The starting design was an antibody Fv against a putative archaeal transcription regulator with a winged-helix DNA-binding domain. Its heavy-chain CDR-H2 lay against target helices, while CDR-L1 and CDR-L2 met a target loop and the helices nearby. All structures and changes in binding described here were computed, not measured.

Target: MEEKLIKAVSHIKASKYRYKIMISISNKIKLPSEISRDVGIRLNHVSAVLNDLKSHELVECLNEDAKKGRLYKLTKLGKNAIQIIDDQH

Starting design: VH: EVKLVESGGGLVQPGGSLRLACATSGFTFNDYRMSWVRQPPGKALEWLGFIRELRNFVTTEYSASVKGRFTISRDNSQSSLYLQMNTLRAEDSATYYCARAAPNLGGAFDYWGQGTLVTVSA VL: DIVMTQSPSSLAVSAGEKVTMNCKSSQSLYSSLDGINLLAWYQQKPGQSPKLLIYWASDRYSGVPDRFTGSGSGTDFALTISSVQAEDLAVYYCKQLLNLDTFGGGTKLEIK

Structure prediction before any mutation:
């Protein structure tokens, strides 16, 4: 297992909200407000977790320069890390 | 194509119970937040609640008007949404709709069923 | 709790006229994180289920004619029909999506 992937798995497991936000997105493309409703936390909390996940290359914003309708998806690293966590139970 | 079909409406006495179903097809049901909305005859739409499943987590929320009396559930194997209504009152008489929250449209309801009529009367 | 207030409750106009109906929320519906106003408009024709017209306050849903325009931001929103057609006979509802879902009371549009 790549060292980067091991660190990603550990980072996600350290916070239930990191995990929940990532599974809210899964194989989809979502707005922060949709994630907020899925997970049941406020938008400013979603923002903080998304910025953290983005800094760890676990999520990406598809339209960083957009002033309207900012969209997020999991990276390949993020998808692989979630799969490992789900395989562990 | 995307279809939502409500059923289970009918006449029921005050204090009674009724279970509504919303059969869905044409989309991956498991991936969507689903809502119930009602409309008394000649009156405004009222949102009742939603259900969202995230792998091992189920999130439900209810309007204050029905919280504690109504329960939303889903059966992903049958692509079906349910509304269990208990302790029914005359003011619960309405057409009941199911609706799908659209991804990437801010959660707006892009598909609705045709509605099923519930009449609560002695 | 977010309260949604629509006005007027009803109006009647002749075909071809311009109409504007209003929707006011008790709290701002603008999300700076998303960059959108979390408001939608629905049309309900007699005997039919509601249909989505406008999302994000101003974006037309697929298949909605150009005569329908959503506008406003924060707490004050409007739906404008630039040249009313006979088939626009309906009740129009706004709905906030910022904190759960709340419909306004509706505006009934009649054609003289």
């Amino acid at each position: 297992m790549e060292e980067k992937l091991i660190k990603a798995v550990s980072h996600i497991k350290a916070s239930k909200y990191r995990y929940k936000i990532m599974i809210s997105i899964s194989n989809k493309i979502k707005l922060p407000s949709e994630i907020s409703r899925d997970v049941g936390i406020r938008l400013n909390h979603v923002s903080a977790v998304l910025n953290d996940l983005k800094s760890h290359e676990l999520v990406e914003c598809l339209n960083e320069d957009a002033k309207k309708g900012r969209l997020y998806k999991l990276t390949k690293l993020g998808k692989n890390a979630i799969q490992i966590i789900d395989d562990q139970h | 194509e995307v279809k939502l079909v409500e059923s289970g409406g009918g006449l029921v006495q005050p204090g009674g119970s009724l279970r509504l179903a919303c059969a869905t097809s044409g989309f991956t049901f498991n991936d969507y937040r689903m809502s119930w909305v009602r409309q008394p005859p000649g009156k405004a739409l009222e949102w009742l609640g939603f259900i969202r499943e995230l792998r091992n987590f189920v999130t439900t929320e209810y309007s204050a008007s029905v919280k504690g009396r109504f329960t939303i559930s889903r059966d992903n194997s049958q692509s079906s949404l349910y509304l269990q209504m208990n302790t029914l009152r005359a003011e619960d008489s309405a057409t009941y709709y199911c609706a799908r929250a659209a991804p990437n449209l801010g959660g707006a309801f892009d598909y609705w069923g045709q509605g099923t009529l519930v009449t609560v009367s002695a | 709790d977010i309260v949604m207030t629509q006005s007027p409750s009803s109006l009647a106009v002749s075909a071809g006229e311009k109409v504007t109906m209003n929707c006011k929320s008790s709290q701002s519906l603008y999300s700076s994180l998303d960059g959108i106003n979390l408001l939608a408009w629905y049309q309900q024709k007699p005997g039919q289920s509601p249909k989505l017209l406008i999302y994000w306050a101003s974006d037309r849903y697929s298949g909605v004619p150009d005569r329908f325009t959503g506008s406003g931001s924060g707490t004050d929103f409007a739906l404008t029909i630039s040249s009313v057609q006979a088939e626009d006979l309906a009740v129009y509802y706004c709905k906030q999506l910022l904190n759960l879902d709340t419909f306004g009371g509706g505006t009934k549009l009649e054609i003289k």

Heavy- and light-chain residues carry the prefixes H: and L:, and target residues have none. Numbering runs sequentially along each chain rather than following an antibody scheme. Each trial was built on, and compared with, the best design so far, called the reference.

Trial 1, H:D31L/L:D101S, replaced aspartates in CDR-H1 and CDR-L3 that formed salt bridges with Lys28 and Arg37, respectively. Predicted binding was weaker, and the pair was dropped. The variant could not be placed reliably on the target. Losing charge pairing is a plausible cause, though neither mutation was tested alone.

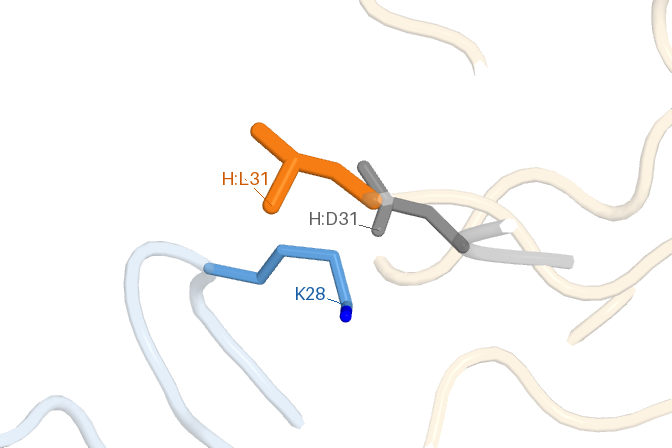
H:D31L beside Lys28, with the old side chain in gray, the new one in orange and the target in blue. These views use one predicted model apiece and draw its polar contacts as dashes; the description keeps to bonds found in a majority of the models.

Trial 2 was H:R55E/H:T59N in CDR-H2, where the arginine lay against Ile23 and paired with Asp86, and the threonine grazed Asp38. Predicted binding was about the same, so the reference stayed. Neither new residue held a steady contact, suggesting that the Asp86 salt bridge was dispensable.

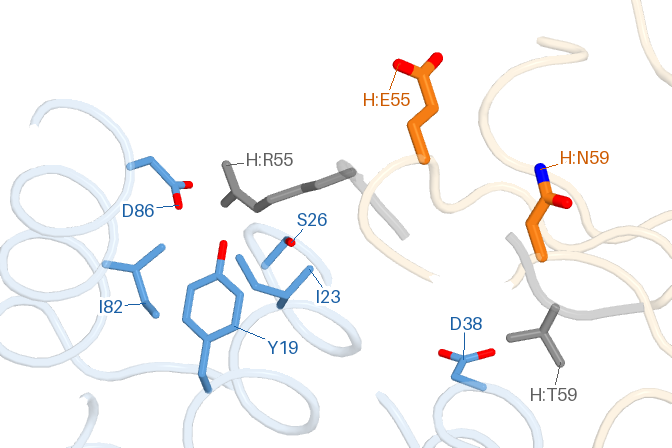
H:R55E/H:T59N with nearby Ile23, Asp38 and Asp86.

In trial 3, H:D31E/H:E53H changed the partner of Lys28 and a CDR-H2 glutamate with no lasting target contact. The pair was predicted to improve binding greatly and became the reference. H:Glu31 kept the salt bridge and also packed against Lys28, while H:His53 settled against Asp38. Longer reach at one site and the removal of a negative charge near Asp38 may both have helped.

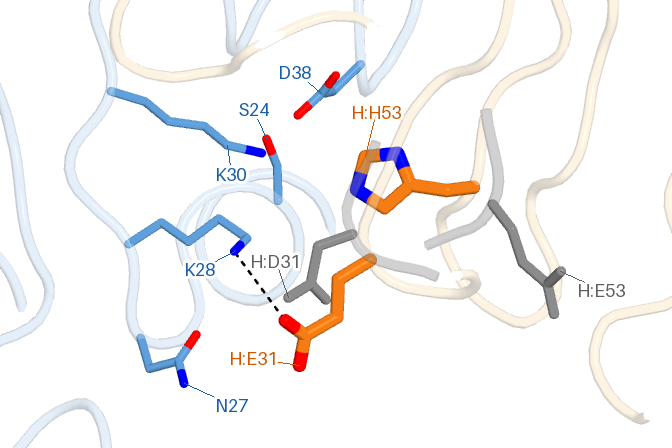
H:D31E/H:E53H with Lys28, Lys30 and Asp38.

Trial 4 combined H:L54D/L:D34Y. The CDR-H2 leucine nestled among Ile23, Ser24, Asp38 and Val39. The CDR-L1 aspartate touched Leu31 and hydrogen-bonded to the side chain and backbone of Ser33, and its own backbone bonded to that of Arg70. The variant underperformed by a wide margin in silico and was discarded. No dependable pose emerged. Either a charge in a largely greasy patch or the loss of the Ser33 bonds could account for this.

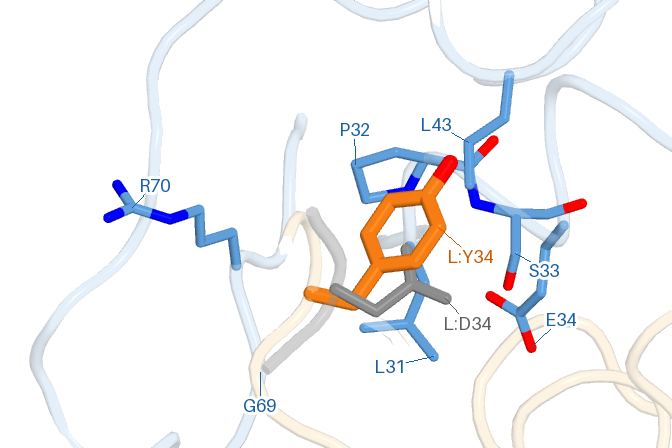
L:D34Y laid onto the reference pose, near Leu31, Ser33 and Arg70.

Trial 5, H:A102Y, enlarged a CDR-H3 alanine that had no steady contact. The mutation was computed to be favorable and was kept. The tyrosine only brushed Glu34, but H:Asn104 regained a backbone hydrogen bond to that residue, so the benefit may have come through the shape of the loop.

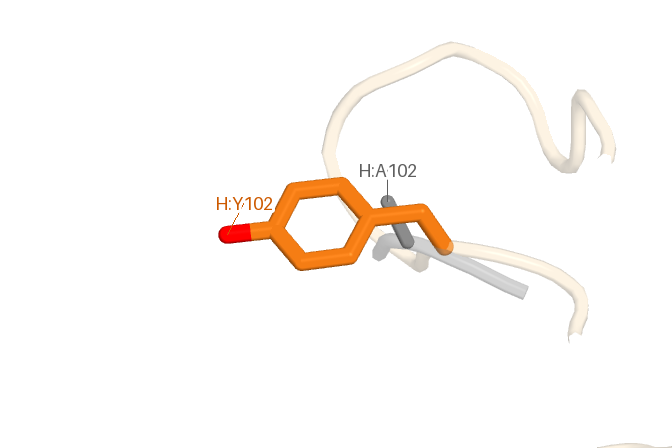
H:A102Y, with no target residue close enough to be drawn.

Trial 6 made L:L33D in CDR-L1, where the leucine rested on Leu43 and Ser47. Predicted binding was stronger, and this became the reference. The aspartate still touched Leu43 and added a hydrogen bond to Ser47, which probably suits a polar partner. Elsewhere, the H:Gly107 backbone gained a bond to Glu34.

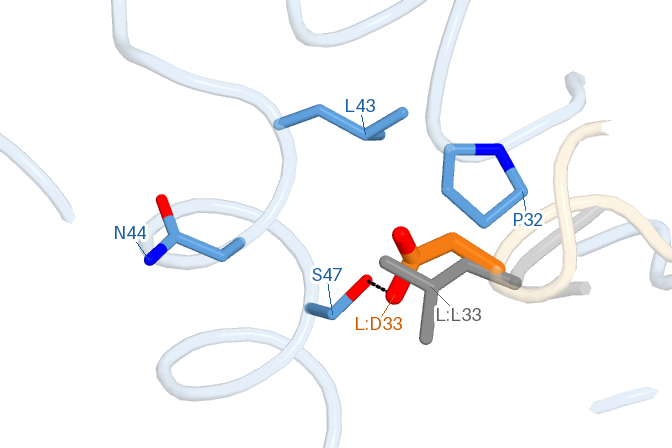
L:L33D beside Leu43 and Ser47.

In trial 7, H:F57Y added a hydroxyl to a CDR-H2 ring that lay on Lys20 and Ile23. Predicted binding hardly moved, and phenylalanine stayed. The tyrosine held Lys20 but not Ile23, and its hydroxyl apparently found no partner.

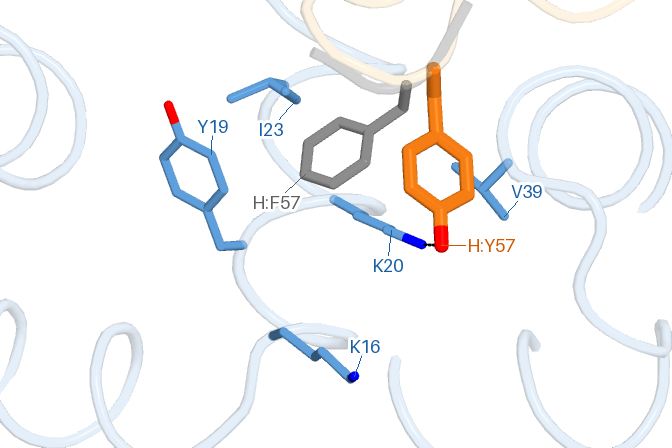
H:F57Y near Lys20 and Ile23.

Trial 8 was H:N104G/L:L98R. The CDR-H3 asparagine packed against Ile29 and made a backbone hydrogen bond to Glu34, while the CDR-L3 leucine skimmed Arg37. The pair outperformed the reference in silico and replaced it. H:Gly104 kept the Glu34 bond and added a backbone-to-backbone bond with Ile29, whereas L:Arg98 remained peripheral. Glycine's flexibility may have let the loop fit closer, but its effect was not isolated.

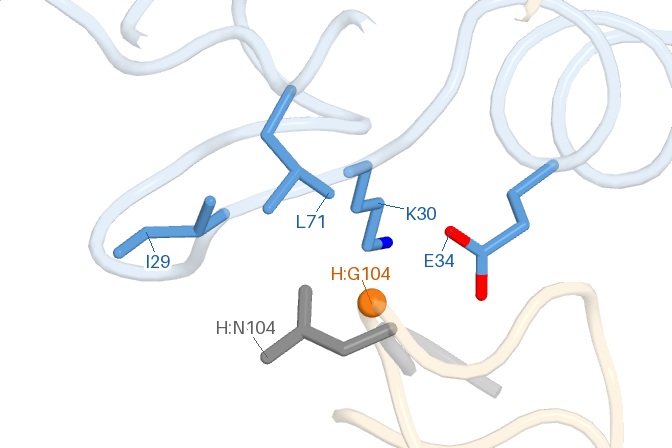
H:N104G with Ile29 and Glu34.

Trial 9, L:S32R, altered a CDR-L1 serine with a backbone hydrogen bond to Arg70. The mutation was computed to be roughly neutral and was not kept. The bond survived, as expected of one that does not depend on the binder's side chain.

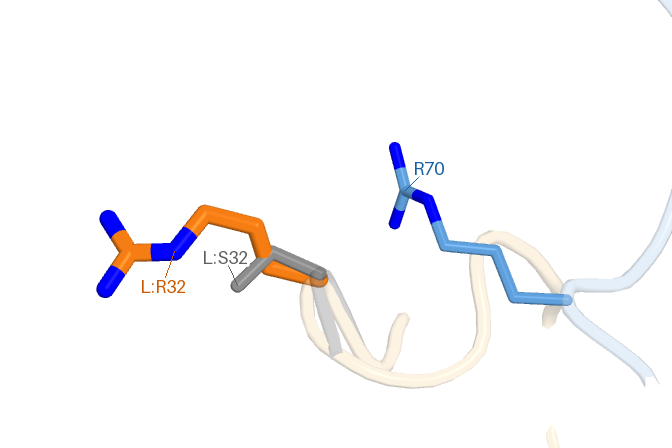
L:S32R beside Arg70.

Trial 10 made H:R52Q in CDR-H2, where the arginine bonded to the Arg37 backbone and leaned on Asp38. Predicted binding was essentially unchanged, leaving the reference in place. Glutamine reproduced both contacts, so a neutral hydrogen-bond donor seemed sufficient.

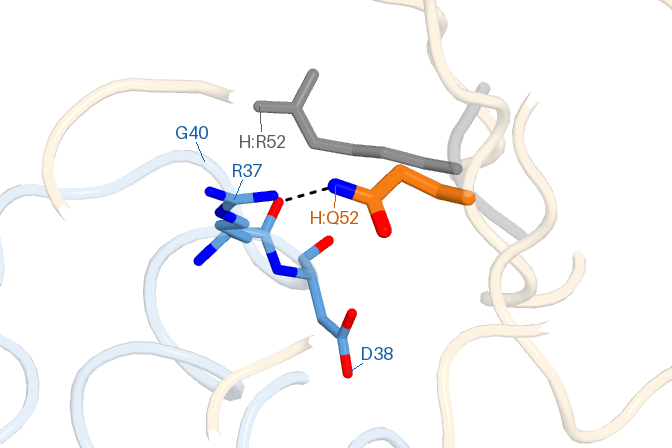
H:R52Q near Arg37 and Asp38.

In trial 11, H:F57L/L:D34Y replaced the ring then lying on Lys20, Val39 and Gly40, along with the aspartate bonded to Ser33. The pair was predicted to impair binding severely and was rejected. The model found no trustworthy pose. Suspicion fell on L:D34Y, shared with trial 4, although the smaller leucine may have contributed.

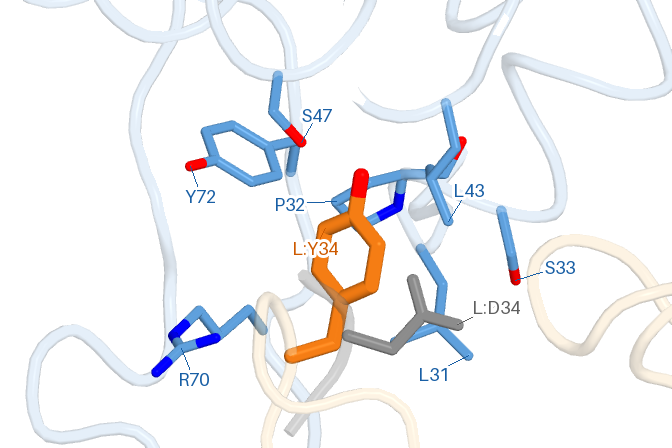
L:D34Y laid onto the reference pose, with Leu31, Ser33 and Arg70.

Trial 12, H:Y102V/L:S31D, changed a CDR-H3 tyrosine just touching Glu34 and a CDR-L1 serine just touching Leu43. Predicted binding was much weaker, and neither was kept. The valine still grazed Glu34, and the aspartate packed against Leu43. These small shifts do not explain so large a loss, though trial 5 had also favored tyrosine over a smaller residue.

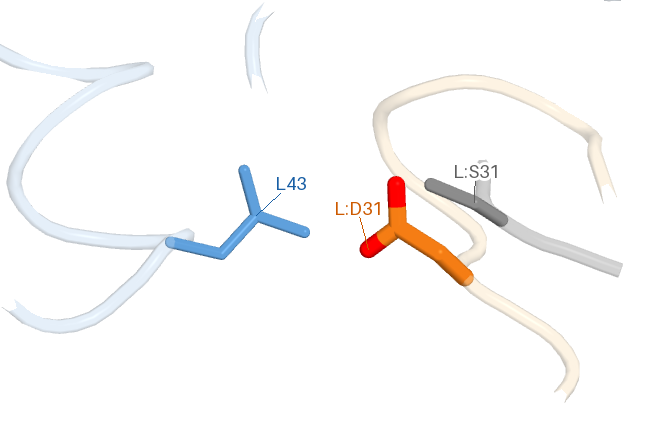
L:S31D beside Leu43.

Trial 13 made H:P103E at a CDR-H3 proline resting against Lys28 and Lys30. The mutation was computed to be unfavorable, so proline stayed. Glutamate touched both lysines without forming a salt bridge. Proline's rigidity may have been worth more than a complementary charge.

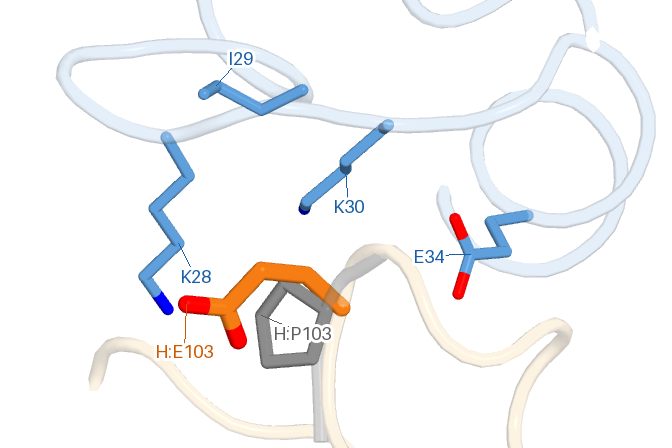
H:P103E near Lys28 and Lys30.

Trial 14 was H:G106M/L:N99H. The CDR-H3 glycine gave a backbone hydrogen bond to Glu34, and the CDR-L3 asparagine had no persistent contact. This variant underperformed in silico and was set aside. The Glu34 bond disappeared, with methionine only brushing Leu31 and Glu34, and histidine brushing Arg37. The added bulk may have kept the CDR-H3 backbone from approaching Glu34.

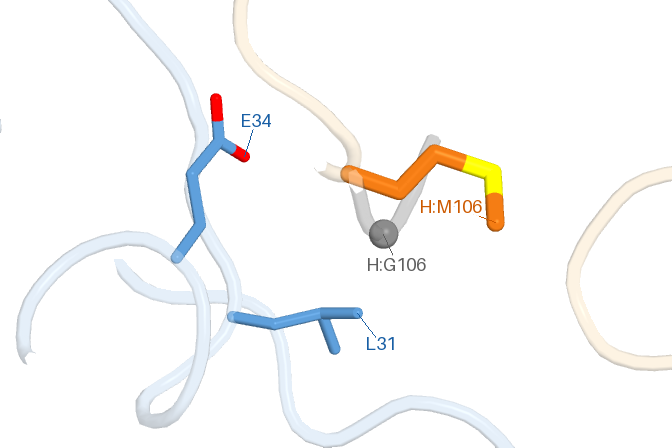
H:G106M near Leu31 and Glu34.

In trial 15, H:P103N/L:W56I replaced the proline against Lys28 and Lys30 and a CDR-L2 tryptophan covering Leu31, Gly69 and Leu71. The pair was predicted to impair binding and was dropped. Asparagine touched Lys30 and Glu34 and bonded to Asp38, but left Lys28, while isoleucine reached only Lys68. A looser loop and the loss of a broad aromatic surface could each have been costly.

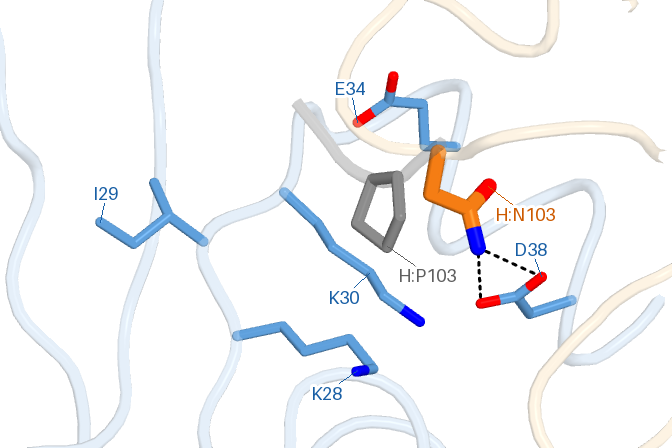
H:P103N with Lys28, Lys30, Glu34 and Asp38.

Trial 16, L:D34A/L:N99Q, shortened the aspartate bonded to Ser33 and lengthened the asparagine that lacked a steady contact. Predicted binding was far weaker, and the reference stood. No reliable pose was obtained. This happened whenever L:Asp34 was replaced, by a large or a small residue, which points to its hydrogen bonds, although it was never mutated alone.

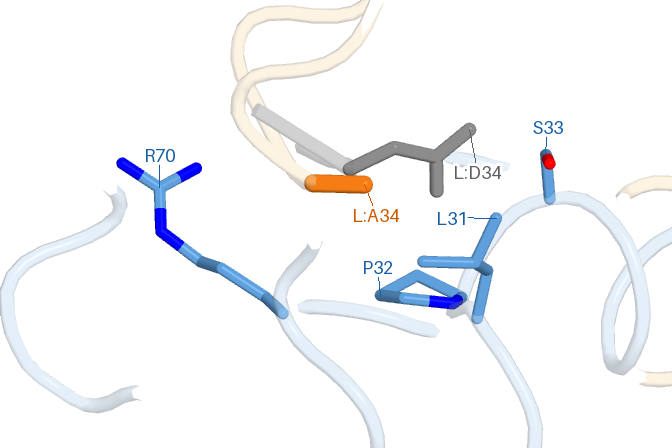
L:D34A laid onto the reference pose, near Leu31, Ser33 and Arg70.

The best design was the trial 8 variant, carrying H:D31E/H:E53H/H:A102Y/H:N104G/L:L33D/L:L98R. Its interface was modelled with confidence, and its predicted binding was much stronger than that of the starting design.

Final design: VH: EVKLVESGGGLVQPGGSLRLACATSGFTFNEYRMSWVRQPPGKALEWLGFIRHLRNFVTTEYSASVKGRFTISRDNSQSSLYLQMNTLRAEDSATYYCARAYPGLGGAFDYWGQGTLVTVSA VL: DIVMTQSPSSLAVSAGEKVTMNCKSSQSLYSSDDGINLLAWYQQKPGQSPKLLIYWASDRYSGVPDRFTGSGSGTDFALTISSVQAEDLAVYYCKQLRNLDTFGGGTKLEIK

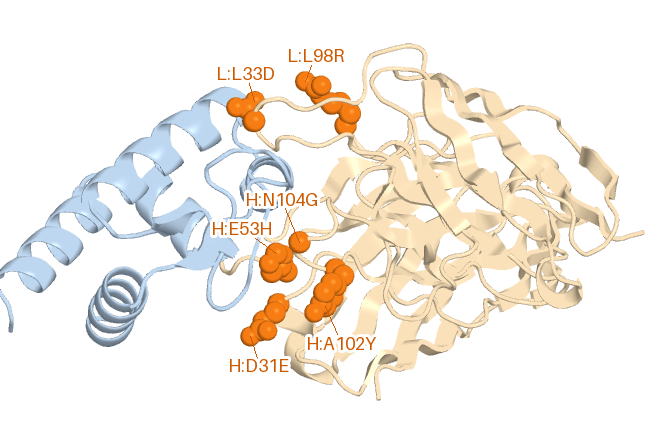
The whole final complex, with the target in pale blue, the binder in pale orange and the side chains that differ from the start as orange spheres.

For this target, the predictions favored well-placed acidic side chains: L:Asp34 at Ser33, L:Asp33 at Ser47, H:Glu31 at Lys28 and L:Asp101 at Arg37. They favored a CDR-H3 with tyrosine at H:102, proline at H:103 and glycines at H:104 and H:106, offering its backbone to Ile29 and Glu34. The best design also held H:His53 against Asp38, H:Leu54 against Ile23 and Val39, and L:Trp56 over Leu31 and Leu71. Apart from L:33, H:102 and H:103, these preferences rest on paired mutations.

Substitutions at H:52, H:55, H:59 and L:32 were tolerated, as was tyrosine at H:57. The predictions argued most consistently against replacing L:Asp34 or H:Pro103, and more tentatively against charge at H:54, bulk at H:106, smaller residues at H:102 or L:56, and removing the salt bridges to Lys28 and Arg37 together.